# Fitting an antibody to a DUF1330 domain-containing protein

This site on a DUF1330 domain-containing protein mixes nonpolar side chains with acids, bases and amides, mostly on helices. A binder must cover the greasy patches without burying charges that lack partners.

Target: MSSILPNDEALRALASNPDESIVVMLNLLKFRGEEGAQAYGRYMKNVSKILEARGARVVYSGKATELLVGDETWDAIILVEYPSRKVFLEMINSPEYQKAHVDREQGLERTVLYAMSSMGEGERFSK

Starting antibody Fv: VH: DVQLQESGPSLVKPSQTLSLTCSVTGDSIYFQLQSWIRKFPGNRLEYMGYVAYDGSTEYNPSLKSRISITRDTSKNQYYLDLNSVTTEDTATYYCANYPLYYWGQGTLVTVSA VL: DIVLTQSPATLSVTPGNSVSLSCRASQSIYSKLHWYQQKSHESPRLLIKYASILESGIPSRFSGSGSGTDFTLSINSVETEDFGMYFCQQLGDWPLTFGGGTKLEIK

Predicted complex (target, then binder):
């Protein structure tokens, strides 16, 4: 298992979720210095073709600047929209992604990857 | 943690097919390329190829059409077939993930008449 | 194929001394190089990822450096458990390839 990829339990949970709608993947990124940021740039250049071929897209990217609340620091955030959880799983299992992922692993000191369901207007956080 | 274990015959005759199984426990082969590597007498290592979850493969050109790597995801197993072996195929065979973080224990396969 | 040349082929050392092992690539692989240890009757064990990143659980006396074509594995204050074979491996181009190994043995 790559230290940056989800473990088997998390992947089984994602795969068993019956929701077939659009999913947004939240990526919090902490780079391994400047060399790490450059490696992540290579990863993103290569992966953009893979995303496009599978109907996925980057819907937001930003550099972190001021930490206003909390004590965890990050360098960047990227939100990637996938047509479904299945498309995401097919992508990460593909040979072309696995080869590109070596640059991601070199680039990141630490990361968070969360699958997110977009909320509709009026949808509550509570049940 | 992932554990990998090779199994199969230790002796194969020339011109036959060498067939090995890798059993994976801990994590599934679901999101990893599943590789075979061999170590010849004299400590030379050769990466042989991989199979992906979707069944796609890529092989070392040195093995050309002699090699086949397949998988059974329901059993968490993947397989090596090496056709038309010669004594030069005598080696210790390892299964491993890509990019080679976890290795099996290895199994010595001797090709002799 | 990318050729990795390891030197020396054999390195004799008294425990407590420090050593450096060399791996040279036939073309630039950036930092896409892994280091492995293989003791007798064991499988290869990953030590260093991407030239310089210490794998979890590996003692801090191991370190890696280099980029491009020239790479070094250093072991500070060699312990008796460190004797065995060391291999470098590249991820810069298909197919993946390995160096010929360095045997670290007791002097």
């Amino acid at each position: 298992m790559s230290s940056i990829l989800p473990n088997d339990e998390a992947l089984r949970a994602l795969a068993s979720n019956p929701d077939e709608s659009i999913v947004v993947m939240l990526n919090l990124l902490k780079f391994r210095g400047e060399e790490g940021a450059q490696a992540y740039g290579r990863y993103m250049k290569n992966v953009s073709k893979i995303l496009e071929a599978r109907g996925a897209r980057v819907v937001y990217s930003g550099k972190a600047t001021e930490l206003l609340v909390g004590d965890e620091t990050w360098d960047a955030i990227i939100l990637v929209e996938y047509p479904s959880r299945k498309v995401f799983l097919e992508m990460i299992n593909s040979p072309e992604y696995q080869k590109a992922h070596v640059d991601r692993e070199q680039g990141l000191e630490r990361t968070v990857l969360y699958a997110m369901s977009s909320m509709g207007e009026g949808e509550r956080f509570s049940k | 943690d992932v554990q990998l274990q090779e199994s199969g015959p230790s002796l194969v005759k020339p011109s036959q097919t060498l067939s090995l199984t890798c059993s994976v426990t801990g994590d599934s082969i679901y999101f990893q390329l599943q590789s075979w590597i061999r170590k010849f007498p004299g400590n030379r290592l050769e990466y042989m190829g991989y199979v992906a979850y979707d069944g796609s493969t890529e092989y070392n050109p040195s093995l050309k059409s002699r090699i086949s790597i397949t998988r059974d995801t329901s059993k968490n197993q993947y397989y090596l077939d090496l056709n038309s072996v010669t004594t030069e195929d005598t080696a210790t065979y390892y299964c491993a993930n890509y990019p080679l973080y976890y290795w099996g224990q290895g199994t010595l396969v001797t090709v002799s008449a | 194929d990318i050729v990795l040349t390891q030197s020396p082929a054999t390195l004799s050392v008294t425990p407590g001394n420090s050593v450096s092992l060399s791996c040279r690539a036939s073309q630039s692989i950036y930092s896409k190089l892994h280091w492995y240890q293989q003791k007798s009757h064991e499988s290869p064990r990953l030590l260093i990822k991407y030239a310089s990143i210490l794998e979890s659980g590996i003692p801090s006396r191991f370190s890696g450096s280099g980029s491009g074509t020239d790479f070094t594995l250093s072991i500070n204050s060699v312990e008796t458990e460190d004797f065995g074979m060391y291999f470098c491996q590249q991820l810069g181009d298909w197919p993946l390839t390995f160096g010929g190994g360095t045997k670290l043995e007791i002097k």

Binder residues carry HC (heavy chain) or LC (light chain), and unprefixed residues are the target's. Numbering is sequential along each chain. All structures and outcomes here are computed, and none has been tested experimentally. Each candidate is built on the template, the best design so far.

## HC Y53L

HC Y53, in CDR-H2, rests against N93. Would you expect leucine to help engagement?

Prediction: Yes, it should help, and this becomes the template. Leucine only grazes N93, so the contacts do not explain the gain.

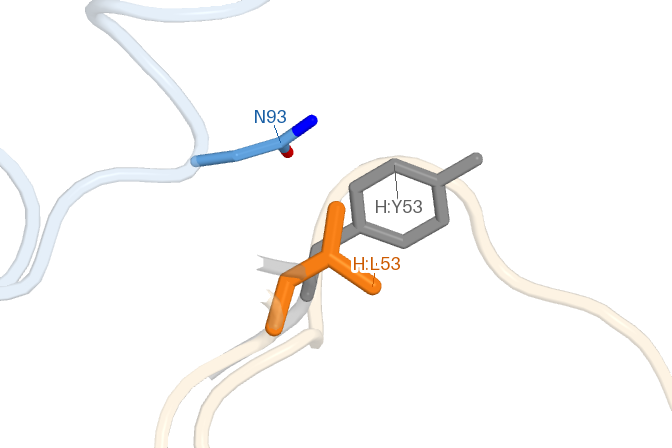
HC Y53L beside N93, with the old side chain gray, the new orange and target residues blue. These views use one predicted model apiece and draw its polar contacts as dashes; a bond that most other predictions lack is treated as absent in the text.

## HC Y30R

HC Y30, in CDR-H1, lies against L5 and P6. Is arginine's effect on affinity positive, negative or null?

Prediction: Negative. Arginine forms a salt bridge with D8 and touches L11, which apparently cannot repay losing the ring's packing.

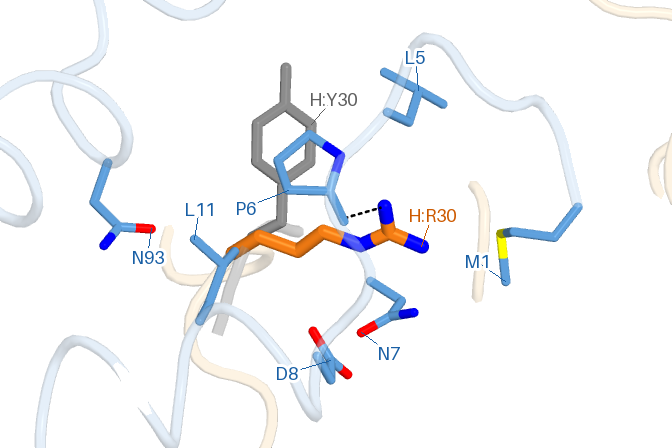
HC Y30R among L5, P6, D8 and L11.

## LC Y30I

LC Y30, in CDR-L1, leans on R42. How would isoleucine change the interaction?

Prediction: It likely wouldn't, so the template stays. Isoleucine also meets R42, suggesting this contact needs no ring.

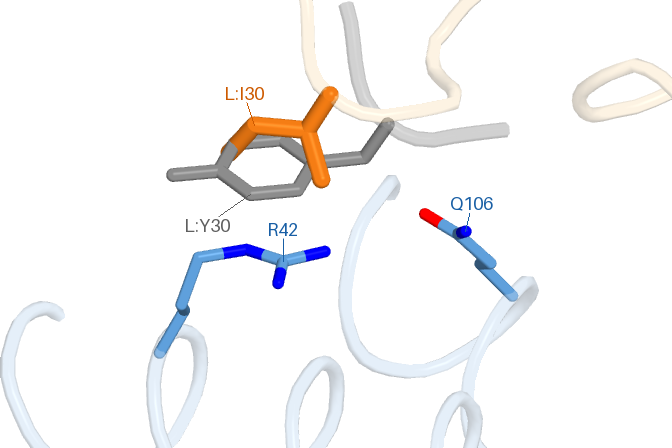
LC Y30I near R42 and Q106.

## HC Y30F

HC Y30 still touches L5 and P6. What would you expect removing its hydroxyl to do to binding strength?

Prediction: Probably strengthen it, and phenylalanine is kept. It nestles among P6, I92, Y97, Q98 and H101, its backbone hydrogen-bonding to Q98. The ring is presumably easier to bury without a hydroxyl that must shed water.

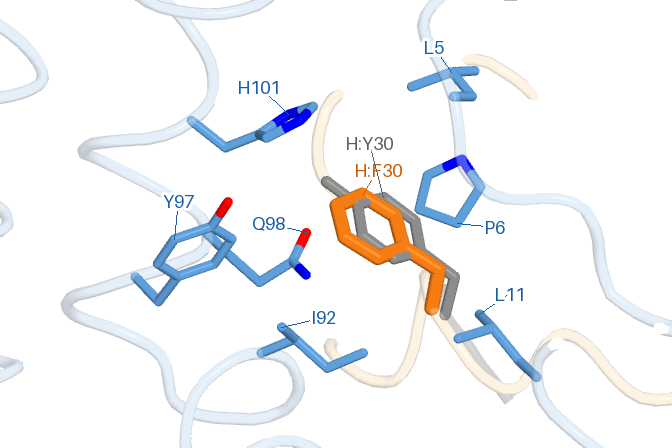
HC Y30F among P6, I92, Y97, Q98 and H101.

## HC F30D + HC Y50F + LC K32R

HC F30 fills that pocket, and HC Y50 in CDR-H2 covers P95 and K99. LC K32 touches V102 and pairs with D103, close to the like-charged R42. Would ordering this candidate give you a better binder?

Prediction: No, a far worse one, with no reliable placement on the target. Burying aspartate is a plausible cause, though the substitutions cannot be separated.

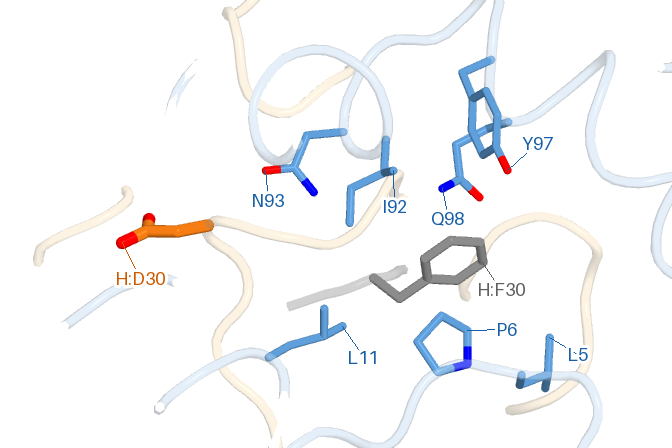
HC F30D overlaid on the template's pose, near P6, I92 and Y97.

## HC Y98D + HC Y101E + LC K32F

In CDR-H3, HC Y98 contacts Q98 and K99, and HC Y101 hydrogen-bonds to E105. LC K32 pairs with D103. Should these substitutions help engagement?

Prediction: No, they should hinder it greatly, and no convincing complex emerges. Glutamate may repel E105 and phenylalanine cannot form a salt bridge, but individual costs are unknown.

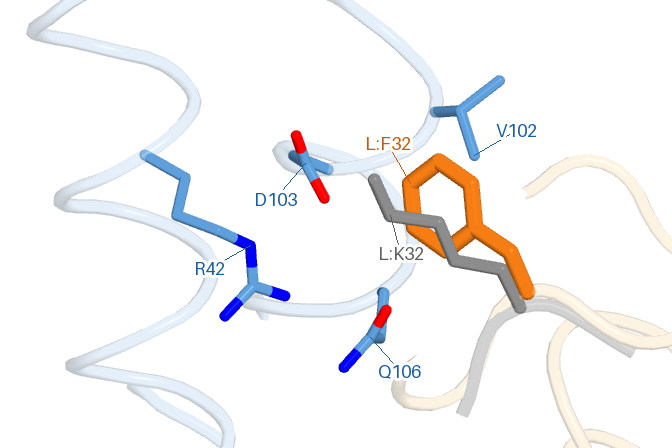
LC K32F overlaid on the template's pose, near R42, V102 and D103.

## HC F30Y + HC Q32T + LC Y30R

HC F30 sits in its pocket, HC Q32 against N93, and LC Y30 against R42. Is the combined effect on affinity positive, negative or null?

Prediction: Strongly negative, leaving the binding geometry uncertain. The restored hydroxyl and an arginine facing R42 are both suspects.

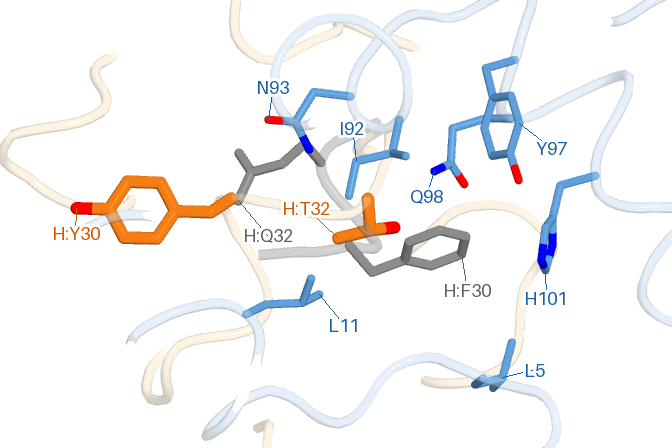
HC F30Y + HC Q32T overlaid on the template's pose, near I92, N93 and Q98.

## HC Q32Y

HC Q32, in CDR-H1, touches N93. How would tyrosine change the interaction?

Prediction: It would weaken it sharply. Tyrosine reaches L5 and Q98, while HC F30 loses P6 and I92, and HC I29 loses R12. The bulky ring seems to displace its neighbours.

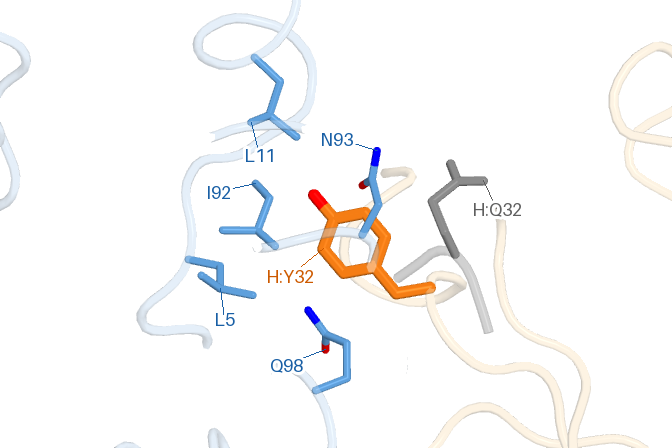
HC Q32Y near L5, N93 and Q98.

## HC Y98R

HC Y98 lies along Q98 and K99. What, if anything, would arginine do to binding strength?

Prediction: Probably weaken it severely. No trustworthy pose remains, perhaps because a positive charge replaces a ring beside the positive K99.

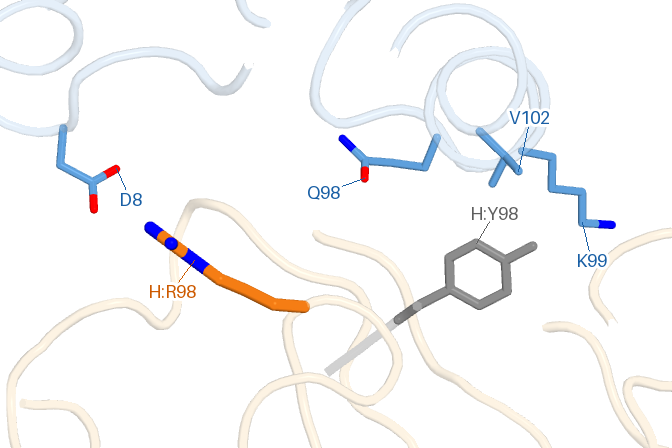
HC Y98R overlaid on the template's pose, near Q98, K99 and V102.

## HC Q32T + HC E58D + LC S31G

HC Q32 touches N93, and HC E58 in CDR-H2 pairs with K99. LC S31 hydrogen-bonds to E35 and contacts Q106. Would ordering this candidate give you a better binder?

Prediction: Yes, a better one, and all three carry forward. Threonine adds a hydrogen bond to the N93 backbone, aspartate keeps the salt bridge, and glycine gives up E35. HC Y50 also gains a hydrogen bond to K99. The shorter HC side chains may fit more snugly, though neither is tested alone.

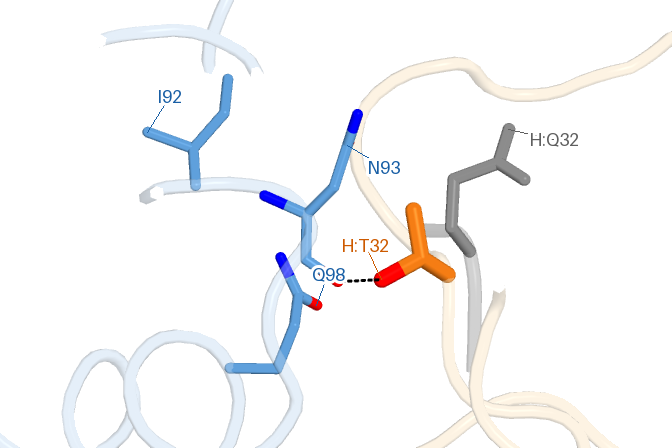
HC Q32T near I92, N93 and Q98.

## HC S28A + HC Y101N + LC I53Y

HC S28 grazes D8, HC Y101 hydrogen-bonds to E105, and LC I53 in CDR-L2 meets R32. Would you expect these substitutions to help engagement?

Prediction: No, they should hinder it badly. Alanine's backbone bonds to D8 and the new tyrosine retains R32, but asparagine finds no lasting partner, and HC I29 loses contacts with D8 and L11. Losing the bond to E105 plausibly contributes.

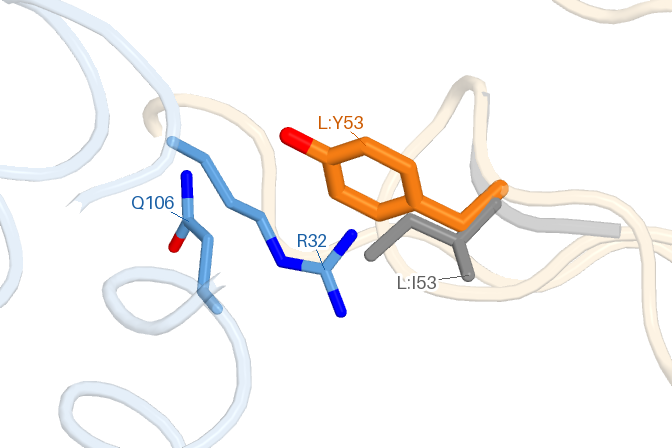
LC I53Y near R32 and Q106.

## HC I29L

HC I29, in CDR-H1, contacts L11 and R12, its backbone hydrogen-bonding to D8. Is leucine's effect on affinity positive, negative or null?

Prediction: Essentially null, so the template stands. Leucine preserves these contacts and adds packing against D8, while gains and losses elsewhere may cancel.

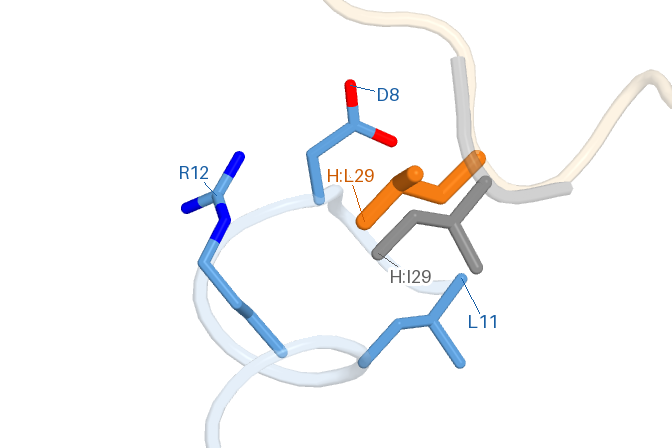
HC I29L beside D8, L11 and R12.

## HC D27Q + HC F30L + HC D58E

HC D27 bonds to R12 through its backbone, HC F30 touches P6, Y97 and H101, and HC D58 pairs with K99. How would these substitutions change the interaction?

Prediction: They would weaken it greatly. Glutamate keeps K99, but glutamine merely brushes D8, and leucine trades the pocket for a backbone bond to N93. HC I29 also loses its contacts, suggesting that CDR-H1 is unseated.

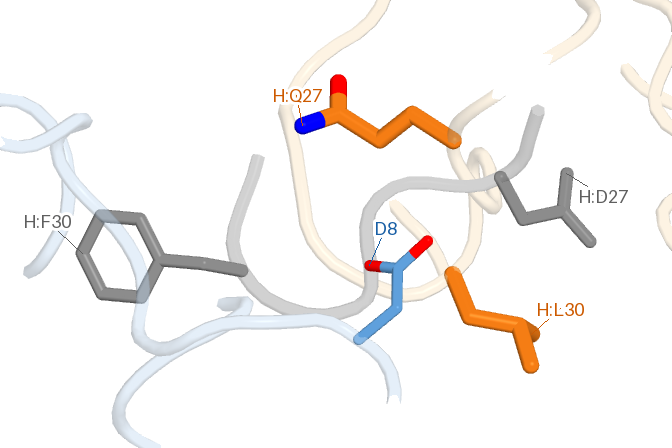
HC F30L + HC D27Q with D8, the template overlaid on the candidate's pose.

## HC S28Y + HC I29L + HC Y98F

HC S28 skims D8, HC I29 engages D8, L11 and R12, and HC Y98 rests on K99. What would you expect this combination to do to binding strength?

Prediction: Probably strengthen it, and it becomes the template. HC Y28 bonds to D8 through its backbone, HC L29 adds packing there, and HC F98 reaches V102 as well as K99. Since HC I29L alone is neutral, the gain likely involves one or both aromatic substitutions.

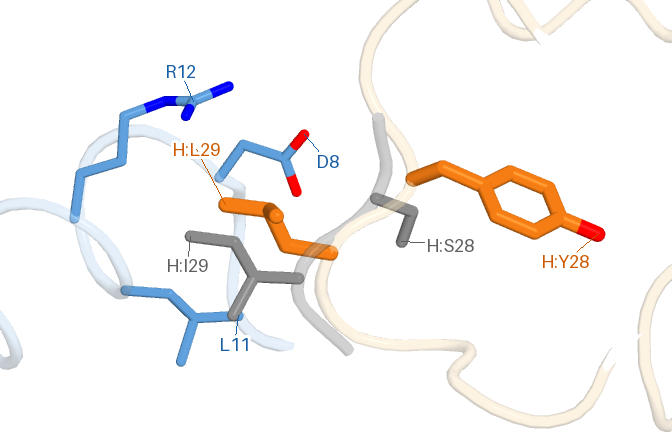
HC I29L + HC S28Y beside D8, L11 and R12.

## LC G31S

LC G31, in CDR-L1, scarcely reaches Q106. Would ordering the serine version give you a better binder?

Prediction: No, an equivalent one, so glycine stays. Serine regains its E35 hydrogen bond and Q106 contact, perhaps only replacing equally good interactions with water.

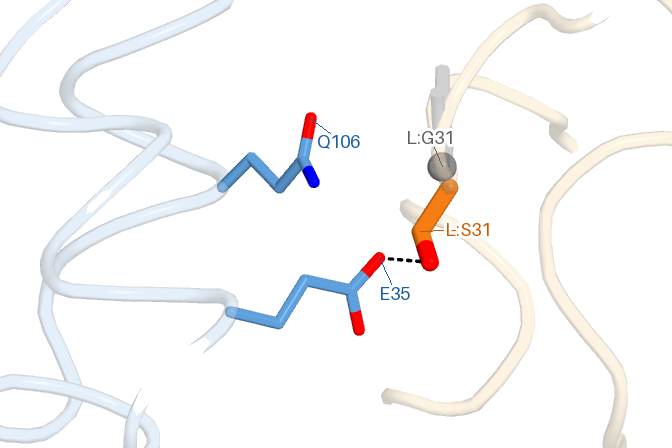
LC G31S near E35 and Q106.

## HC Y28S + HC L33P + HC F98Y

The HC Y28 backbone bonds to D8, HC L33 covers P95 and Q98, and HC F98 covers K99 and V102. Should these substitutions help engagement?

Prediction: No, they should hinder it severely. The binder shifts: serine keeps the D8 bond, but proline loses P95, tyrosine makes only glancing contacts, and HC L29 loses its packing. Proline may distort CDR-H1, compounding the two reversions.

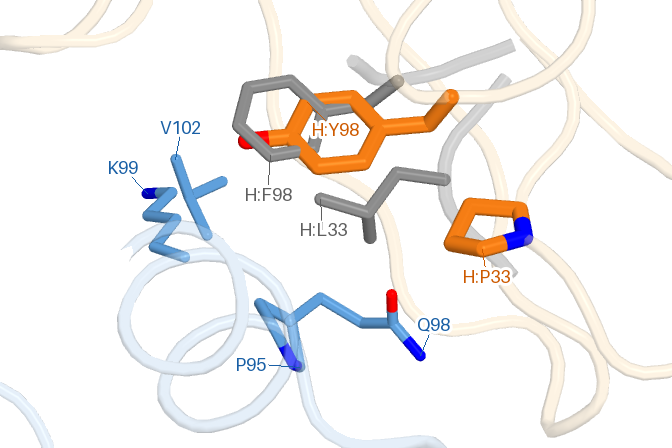
HC F98Y + HC L33P near P95, Q98, K99 and V102.

## HC Y50N + HC F98L + LC Y50G

HC Y50 contacts P95 and K99, HC F98 contacts K99 and V102, and LC Y50 in CDR-L2 spans V102, E105 and Q106. Is the effect on affinity positive, negative or null?

Prediction: Strongly negative, with no dependable pose. Removing three rings probably strips too much packing from this helical surface.

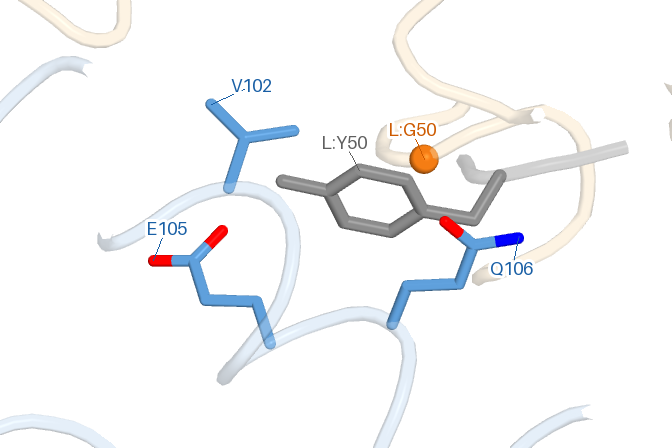
LC Y50G near V102, E105 and Q106.

## What this target wants

The best design carries HC S28Y + HC I29L + HC Y30F + HC Q32T + HC Y53L + HC E58D + HC Y98F + LC S31G, and is predicted to bind far better than the start.

Final sequence: VH: DVQLQESGPSLVKPSQTLSLTCSVTGDYLFFTLQSWIRKFPGNRLEYMGYVALDGSTDYNPSLKSRISITRDTSKNQYYLDLNSVTTEDTATYYCANFPLYYWGQGTLVTVSA VL: DIVLTQSPATLSVTPGNSVSLSCRASQSIYGKLHWYQQKSHESPRLLIKYASILESGIPSRFSGSGSGTDFTLSINSVETEDFGMYFCQQLGDWPLTFGGGTKLEIK

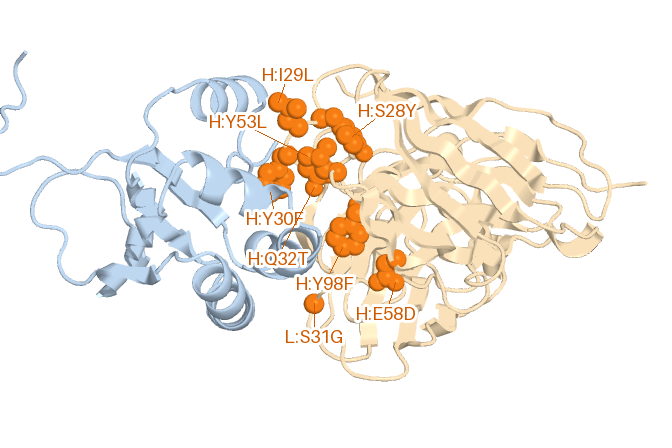
The final complex, with the target pale blue, the binder pale orange and side chains that differ from the start as orange spheres.

The predictions favor a CDR-H1 anchored by HC F30 among L5, P6, Y97 and H101, with leucine or isoleucine at HC 29 against L11 and R12. Beside N93, they favor leucine at HC 53 and accommodate a small polar residue at HC 32.

From P95 to Q106, they favor keeping HC L33 and rings at HC 50, HC 98, HC 101 and LC 50, with an acid at HC 58 for K99 and lysine at LC 32 for D103. Much of this rests on combined substitutions and is less certain. LC 30 accepts tyrosine or isoleucine, and LC 31 serine or glycine.

They disfavor charge at HC 30 or HC 98, bulk at HC 32, and possibly proline at HC 33. In these models, a new salt bridge or hydrogen bond seldom makes up for disturbed packing.